# Mutating a nanobody against a sponge calponin-homology protein

The target is a calponin-homology (CH) domain-containing protein from Amphimedon queenslandica.

Target sequence: MDGPDNLLETQAGRSALRVTTTAYTKWINAHFKAAGEEELTDLFNDLRDGSKLMTLIEILTGTKLVREKGKTRNHHMINITTVIDFLQSKEKIDLVGITSSGIADGNQTLTLGLIWKLILRYQVLIIT

Starting nanobody sequence: EVQLVESGGGLVQAGGSLRLSCVASGITDGLFSMAWYRQPPGNERDWVATIQNTGIFYADSVKGRFTVSRDNAKNTLYLQMNSLEPEDTATYYCWDRYREIWGQGTLVTVSS

Structure prediction before any mutation:
Amino acid sequence: MDGPDNLLETQAGRSALRVTTTAYTKWINAHFKAAGEEELTDLFNDLRDGSKLMTLIEILTGTKLVREKGKTRNHHMINITTVIDFLQSKEKIDLVGITSSGIADGNQTLTLGLIWKLILRYQVLIIT
Amino acid sequence: EVQLVESGGGLVQAGGSLRLSCVASGITDGLFSMAWYRQPPGNERDWVATIQNTGIFYADSVKGRFTVSRDNAKNTLYLQMNSLEPEDTATYYCWDRYREIWGQGTLVTVSS
């Protein structure tokens, strides 16, 4: 089964998008629950400011990432690009085609594509 | 030990230009996420600009007048400041996001 980039082309693809979105949200929320973090309720909107994405990366890797305190789109973009730069430079994950602007805008394909890359790299179920 | 040292500050008339440098020592893997902040006298430290591999971002107050750049071969971050205004008077700091290290700052004074 292909990743989420192919799910938006058909009506069957839209149904698979809903299933994929639910599965990816559950995967993230398993990590958040184990770490005592507030769970996501809306995958595409909850990741737009980059802060919860940073939380996920900190949980998965043990690193510390520094959030912007401002709430403008520029601050959201800086949070997201910090994550992307860390994943590419330190974790050596190929994120070609995934843009910070897409994540900040809540683009479903790009958001799911990013999470898919994380699932592929960090294929460890949380043991509770 | 990683250290950041800013230079290039000074006194300049309004409308003038300055170029700040921030040299990072003790780095072997390049500059990835770097920023300029400034602290006006008696005020909090304000964000100015950020340069990352995937984007360059500016505060609205400096956009179009300031340009951030870096030279990873020299481990140096730059801030080109044009069309300076008295409101730009501040101590300017560079910051390495990954290492959470600040430079000591360089004072820029813009006279009217």
């Amino acid at each position: 089964m292909d990743g989420p980039d192919n799910l938006l082309e058909t009506q069957a693809g839209r149904s698979a998008l809903r299933v994929t979105t639910t599965a990816y949200t559950k995967w993230i929320n398993a990590h958040f629950k184990a770490a005592g973090e507030e769970e996501l309720t809306d995958l595409f909107n909850d990741l737009r400011d980059g802060s919860k994405l940073m939380t996920l990366i900190e949980i998965l890797t043990g690193t510390k990432l520094v959030r912007e305190k401002g709430k403008t789109r520029n601050h959201h973009m800086i949070n997201i690009t910090t994550v992307i730069d860390f994943l590419q430079s330190k974790e050596k994950i190929d994120l070609v085609g995934i843009t910070s602007s897409g994540i900040a805008d809540g683009n479903q394909t790009l958001t799911l594509g990013l999470i898919w890359k994380l699932i592929l790299r960090y294929q460890v179920l949380i043991i509770t | 030990e990683v250290q950041l040292v800013e230079s290039g500050g000074g006194l300049v008339q309004a409308g003038g230009s300055l170029r700040l440098s921030c040299v990072a020592s003790g780095i072997t893997d390049g500059l990835f996420s770097m920023a300029w902040y400034r602290q006006p006298p008696g005020n909090e430290r304000d964000w100015v600009a950020t340069i990352q591999n995937t984007g360059i971002f500016y505060a609205d107050s400096v956009k179009g007048r300031f340009t951030v750049s870096r030279d990873n071969a020299k481990n140096t971050l730059y801030l080109q400041m044009n069309s300076l205004e008295p409101e730009d008077t501040a101590t300017y700091y560079c910051w390495d996001r990954y290492r959470e290290i600040w430079g000591q700052g360089t004072l820029v004074t813009v006279s009217s």

All structures and binding effects here are computed estimates that only experiments could confirm.

## Thr50Tyr, Gln52Tyr and Tyr98Leu

Does the binder gain or lose affinity with tyrosine in place of both Thr50 and Gln52, and leucine in place of Tyr98?

It loses predicted affinity against the starting design. Originally, in CDR2, Thr50 rests against target Ile78, while Gln52 touches target Thr81 and hydrogen-bonds to Thr82. In CDR3, Tyr98 meets target Phe86. The mutant cannot be placed reliably, so crowding by the new rings is only a guess.

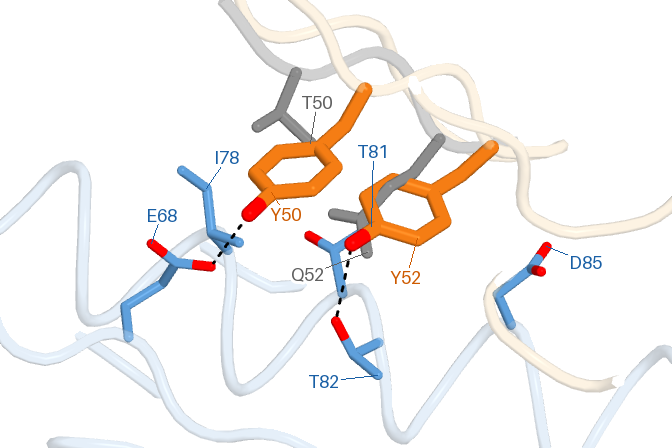
Gln52Tyr and Thr50Tyr, with old side chains gray, new ones orange, and target residues including Ile78, Thr81 and Thr82 blue. Dashes in these pictures mark polar contacts in a single prediction; the text counts only contacts that most of the models share.

## Gln52Lys, Thr54Ile and Phe57Leu

Is it beneficial, detrimental or neutral to put lysine in place of Gln52, isoleucine in place of Thr54 and leucine in place of Phe57?

Detrimental, by prediction. In the starting CDR2, Thr54 hydrogen-bonds to target Asp85, and Phe57 covers target Met77, Ile78 and Thr81. Isoleucine lacks threonine's hydroxyl and leucine offers less surface than phenylalanine, but no dependable structure emerges, and the lysine could equally be responsible.

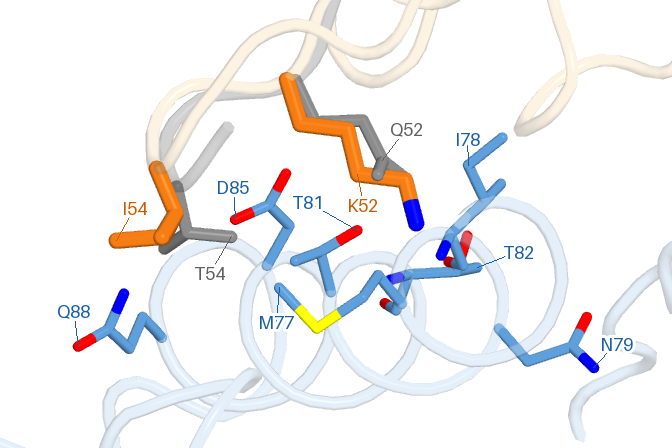
Thr54Ile and Gln52Lys, laid onto the earlier pose near target Thr81, Thr82 and Asp85.

## Asp29Trp, Arg97Val and Glu100Asp

Would binding be better or worse with tryptophan in place of Asp29, valine in place of Arg97 and aspartate in place of Glu100?

Worse; predicted binding drops. Asp29 in CDR1 forms a salt bridge with target Lys90. In CDR3, Arg97 forms one with target Glu68, and Glu100 touches target Val66. Removing those charge pairings plausibly hurts, although the mutant's own contacts are uncertain.

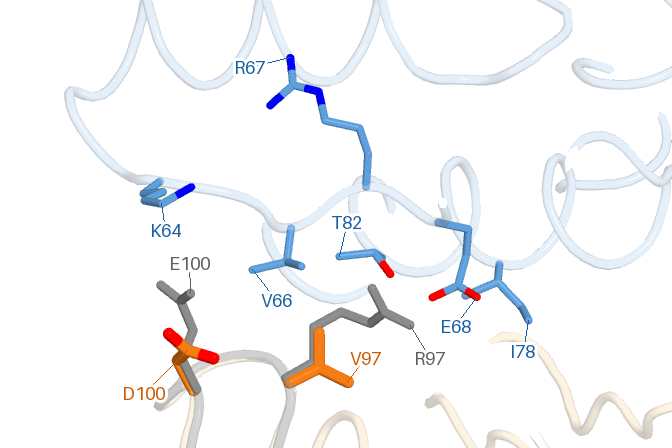
Arg97Val and Glu100Asp, overlaid on the earlier pose near target Val66, Glu68 and Thr82.

## Gln52Thr, Asn53Ser and Arg97Asp

Is affinity gained or lost with threonine in place of Gln52, serine in place of Asn53 and aspartate in place of Arg97?

Predicted affinity is lost, so the starting design remains the running best. Its Gln52 bonds to target Thr82, and its Asn53 lies against target Asp85. Shorter side chains may not reach, and aspartate might repel target Glu68, but there is no trustworthy pose to check.

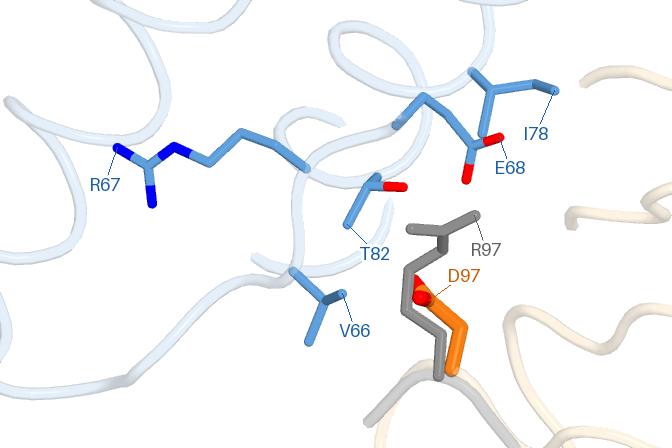
Arg97Asp, superimposed on the earlier pose beside target Val66, Glu68 and Thr82.

## Glu100Leu

Which label suits leucine in place of Glu100: beneficial, detrimental or neutral?

Beneficial for predicted binding, and this mutant becomes the running best. The CDR3 position touches target Val66 both before and after. Valine offers no partner for a charge, so leucine may be an easier neighbour than the long, charged glutamate.

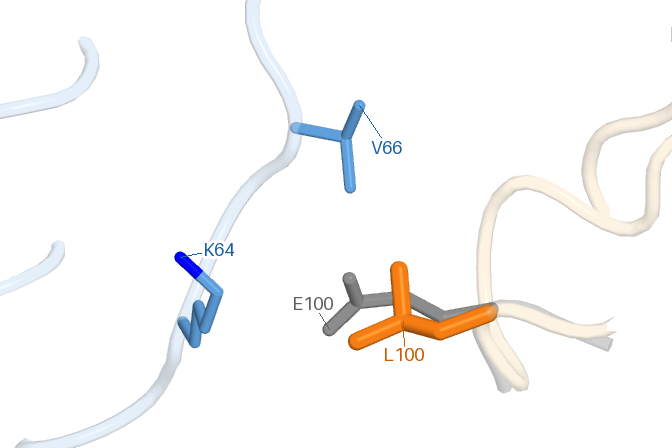
Glu100Leu beside target Lys64 and Val66.

## Arg97Gln

Should we expect better or worse binding with glutamine in place of Arg97?

Far worse; predicted binding drops sharply, and the pose becomes uncertain. Arg97 pairs with target Glu68 and hydrogen-bonds to target Thr82 and the backbone of Val66. Glutamine can donate hydrogen bonds too, but it is shorter and neutral. This lone mutation suggests that arginine's reach, charge or both matter.

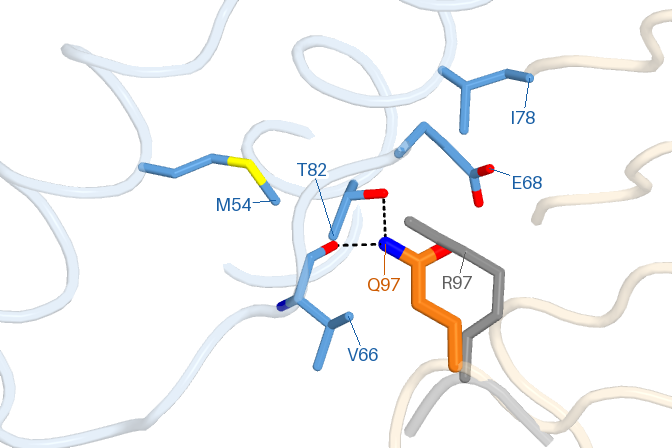
Arg97Gln near target Val66, Glu68 and Thr82.

## Thr54Asn, Phe57Ile and Arg97Leu

Does affinity rise or fall with asparagine in place of Thr54, isoleucine in place of Phe57 and leucine in place of Arg97?

Computed affinity falls steeply, with no convincing placement. The mutations alter the binder's partners for target Asp85, the Met77 and Ile78 patch, and Glu68, respectively. Losing arginine could suffice, so we learn little about the other two.

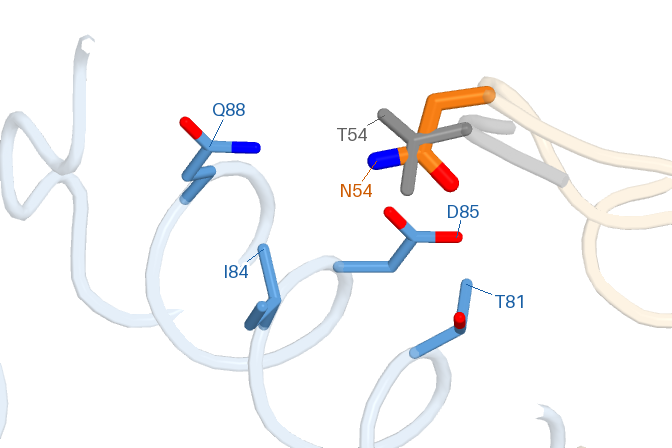
Thr54Asn, laid onto the earlier pose near target Asp85 and Gln88.

## Phe57Tyr

Is tyrosine in place of Phe57 helpful, harmful or neutral?

Harmful to modelled binding. The ring still covers target Met77 and Ile78 but leaves Thr81. Binder Gln52 also stops resting on target Thr81, and Leu100 leaves target Val66, although binder Phe32 picks up target Phe86. Accommodating the added hydroxyl seems to shift the wider interface.

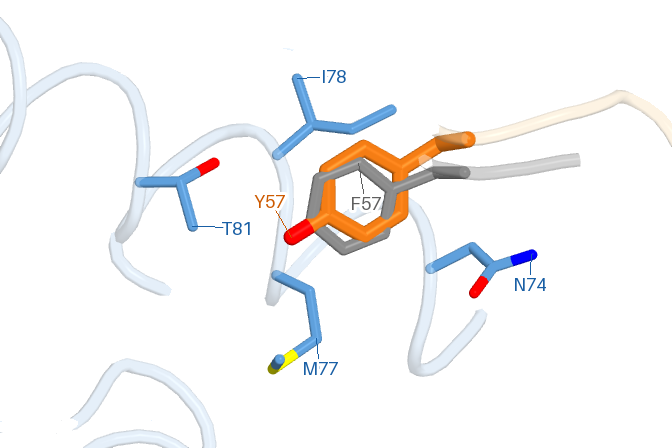
Phe57Tyr against target Met77, Ile78 and Thr81.

## Phe32Ser, Tyr58Val and Leu100Asp

Would a mutant bind better or worse with serine in place of Phe32, valine in place of Tyr58 and aspartate in place of Leu100?

Far better, by prediction, and all three mutations carry forward. In CDR1, Phe32 touched target Ser89, and in CDR3, Leu100 touched target Val66; neither replacement holds a lasting contact. In CDR2, Val58 keeps the backbone hydrogen bond to target Asn74. Binder Tyr98 now meets target Thr82, while Asn53 stops resting against target Asp85. These contacts do not explain so large a gain, and no single mutation can take the credit.

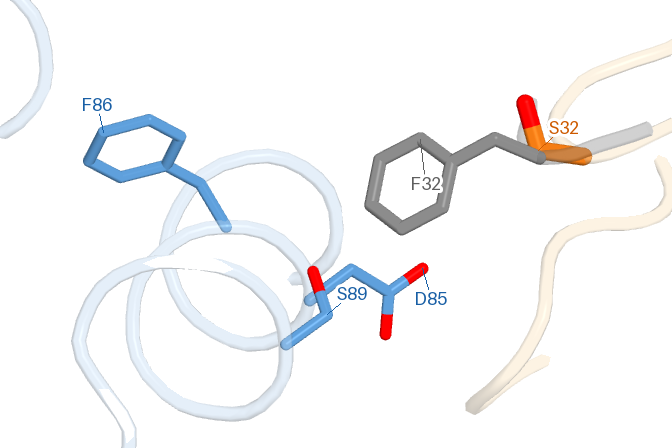
Phe32Ser near target Asp85, Phe86 and Ser89.

## Thr50Ile

Would you call isoleucine in place of Thr50 beneficial, detrimental or neutral?

Strongly detrimental to predicted binding. Thr50 sits against target Ile78, so a more hydrophobic residue might seem attractive, yet the mutant finds no reliable pose. Perhaps the space is too tight for isoleucine, or threonine's hydroxyl helps support CDR2.

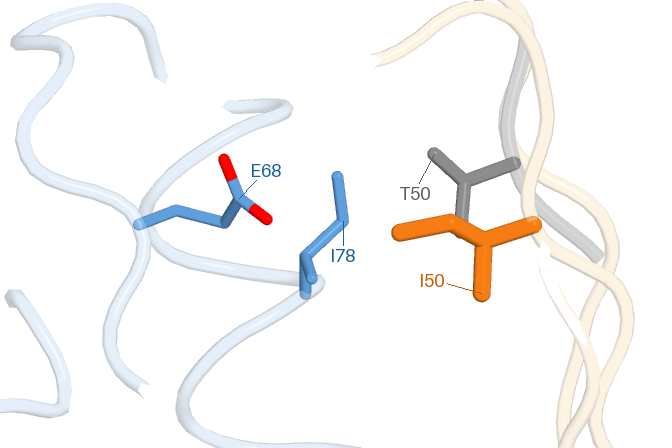
Thr50Ile beside target Glu68 and Ile78.

## Gln52Arg, Asn53Ser and Arg97Phe

Does binding improve or drop with arginine in place of Gln52, serine in place of Asn53 and phenylalanine in place of Arg97?

Predicted binding drops greatly, leaving the new contacts unresolved. In the running best, Gln52 hydrogen-bonds to target Thr82 and the backbone of Ile78, while Asn53's backbone bonds to target Asp85. Arginine may be too long at position 52, and phenylalanine cannot replace Arg97's salt bridge.

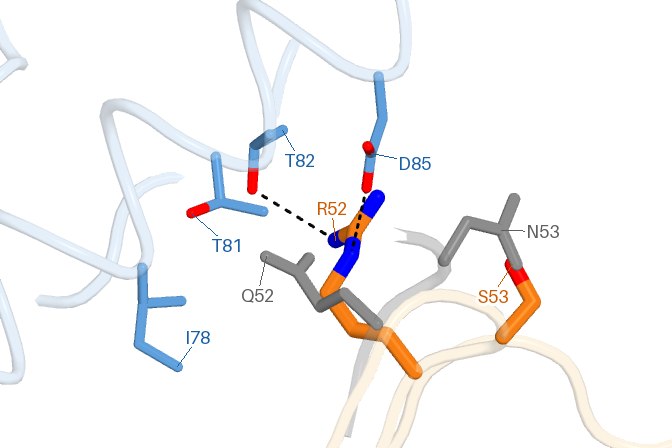
Gln52Arg and Asn53Ser near target Ile78, Thr82 and Asp85.

## Asn53Glu and Thr54Asn

Do we gain or lose affinity with glutamate in place of Asn53 and asparagine in place of Thr54?

We gain predicted affinity, making this the running best. Both positions keep their backbone bonds to target Asp85. Glu53 adds a hydrogen bond to target Ser89, and Asn54's side chain bonds to target Gln88 as well as Asp85. This wider network may outweigh the repulsion between Glu53 and target Asp85. Meanwhile, binder Trp95 meets target Val66, and Tyr98 eases off target Thr82.

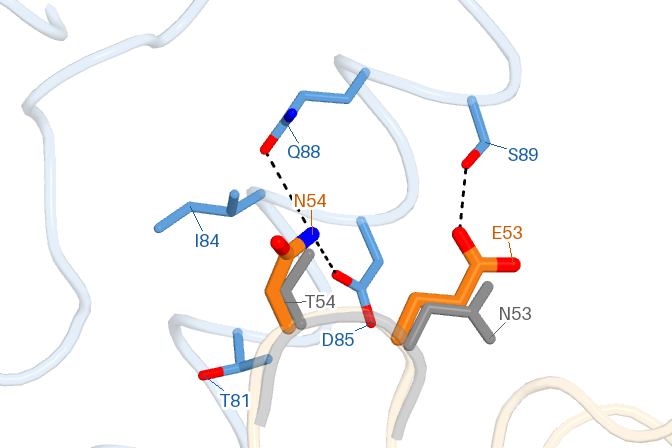
Thr54Asn and Asn53Glu beside target Asp85, Gln88 and Ser89.

## Thr50Ser, Asn54Asp and Phe57Val

Is it favorable, unfavorable or neutral to put serine in place of Thr50, aspartate in place of Asn54 and valine in place of Phe57?

Very unfavorable for computed binding, with no settled pose. Serine and valine offer less surface to target Ile78. Aspartate swaps a hydrogen-bond donor for a negative charge beside target Asp85. Any of these could contribute.

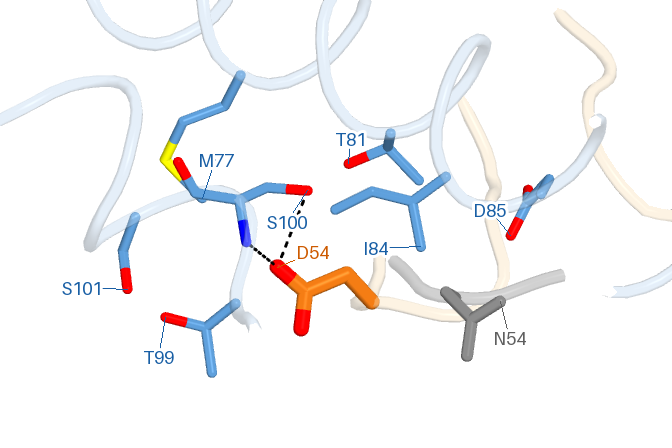
Asn54Asp with target residues including Thr81, Ile84 and Asp85.

## Glu53Asn

Is binding better or worse with asparagine back in place of Glu53?

Far worse, the prediction says, and the placement becomes unreliable. Glu53 lay against target Asp85 and bonded to Ser89, which the shorter asparagine may not reach. Since binder Asn53 was tolerated beside Thr54, the preference for glutamate may depend on having Asn54 next door.

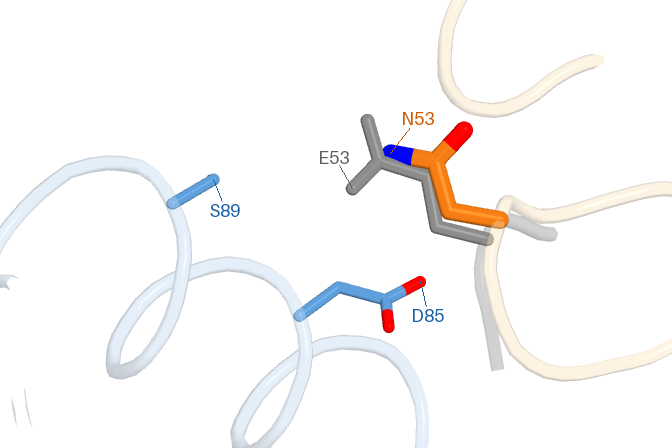
Glu53Asn near target Asp85 and Ser89.

## Asn54Leu, Arg97Lys and Tyr98Asp

Is affinity gained or lost with leucine in place of Asn54, lysine in place of Arg97 and aspartate in place of Tyr98?

Much predicted affinity is lost. Leucine's side chain cannot hydrogen-bond to target Asp85 or Gln88. Lysine keeps the charge but lacks arginine's broad donor group, and Asp98 puts an acid where tyrosine grazed target Thr82 and Asp85. Without a credible pose, all three remain suspects.

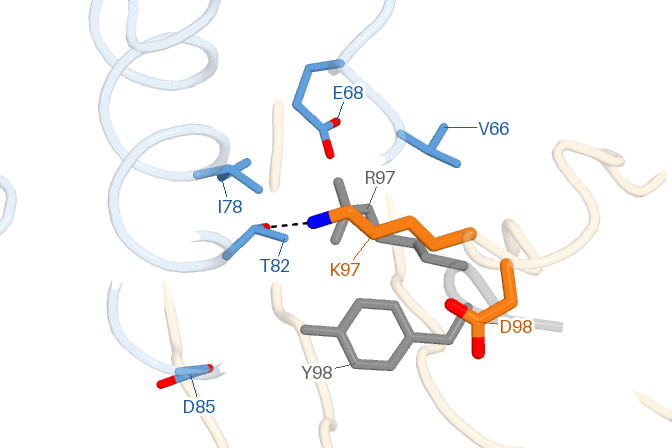
Arg97Lys and Tyr98Asp near target Glu68, Thr82 and Asp85.

## Asn54Met and Tyr98Arg

Are methionine in place of Asn54 and arginine in place of Tyr98 together beneficial, detrimental or neutral?

Strongly detrimental to modelled binding. Met54 touches target Asp85 but loses the hydrogen bonds to it and Gln88, and binder Glu53 lets go of target Asp85 and Ser89. Arg98 finds no lasting partner. Framework Tyr37 gains a bond to target Glu68, apparently too little to offset the disrupted CDR2 network.

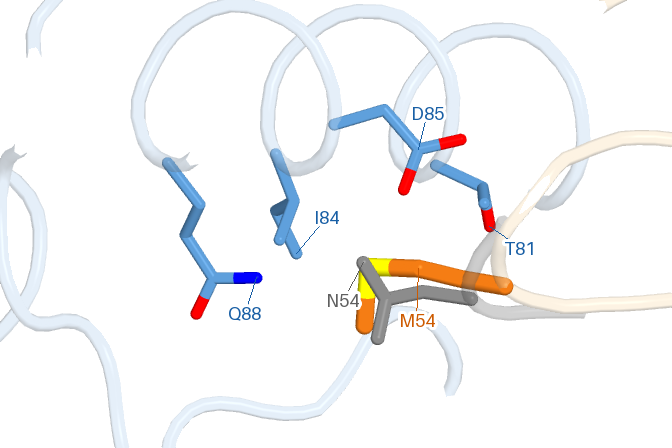
Asn54Met beside target Asp85 and Gln88.

## Ser32Phe

Would binding be better or worse with phenylalanine back in place of Ser32?

Better; predicted binding improves, and the mutation is kept. Where serine had no stable contact, the ring lies across target Asp85, Phe86, Ser89 and Lys90, probably burying more of the helix. Binder Tyr37 also bonds to target Glu68, Arg97 settles against target Val66, and Tyr98 meets target Lys90. The earlier gain may therefore have come despite Ser32.

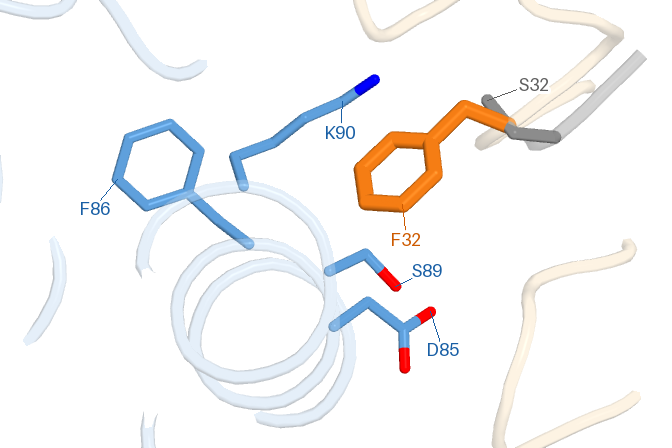
Ser32Phe against target Asp85, Phe86, Ser89 and Lys90.

## What does this target want from a binder?

The overall best design carries glutamate in place of Asn53, asparagine in place of Thr54, valine in place of Tyr58 and aspartate in place of Glu100. It is predicted to bind far better than the starting design, and its modelled interface is a confident one.

Final sequence: EVQLVESGGGLVQAGGSLRLSCVASGITDGLFSMAWYRQPPGNERDWVATIQENGIFVADSVKGRFTVSRDNAKNTLYLQMNSLEPEDTATYYCWDRYRDIWGQGTLVTVSS

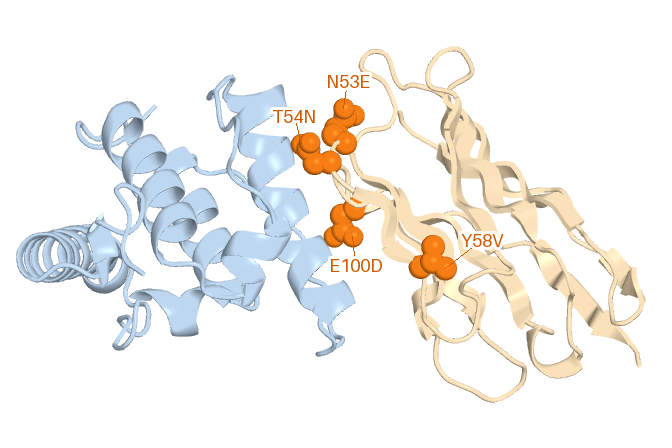
The final complex, with the target pale blue, the binder pale orange and side chains that differ from the start as orange spheres.

The predictions favor well-matched polar groups on the binder: arginine at 97 facing target Glu68, Thr82 and the Val66 backbone, and Glu53 together with Asn54 around target Asp85 and Gln88. Gln52 bonds to target Thr82 and Asp29 pairs with target Lys90, though neither is tested alone.

For packing, they favor phenylalanine at 57 over target Met77, Ile78 and Thr81, phenylalanine at 32 by target Phe86, and a compact threonine at 50, which joins framework Trp47 on target Ile78. Binder Trp95 and Asp100 end up against target Val66, so position 100 need not be hydrophobic, and position 58 contacts the target through its backbone.

They disfavor replacing Arg97, putting isoleucine at 50 or tyrosine at 57, and reverting Glu53 beside Asn54. Hydrophobic or acidic residues at 54 also look best avoided, although that evidence comes only from combined mutations.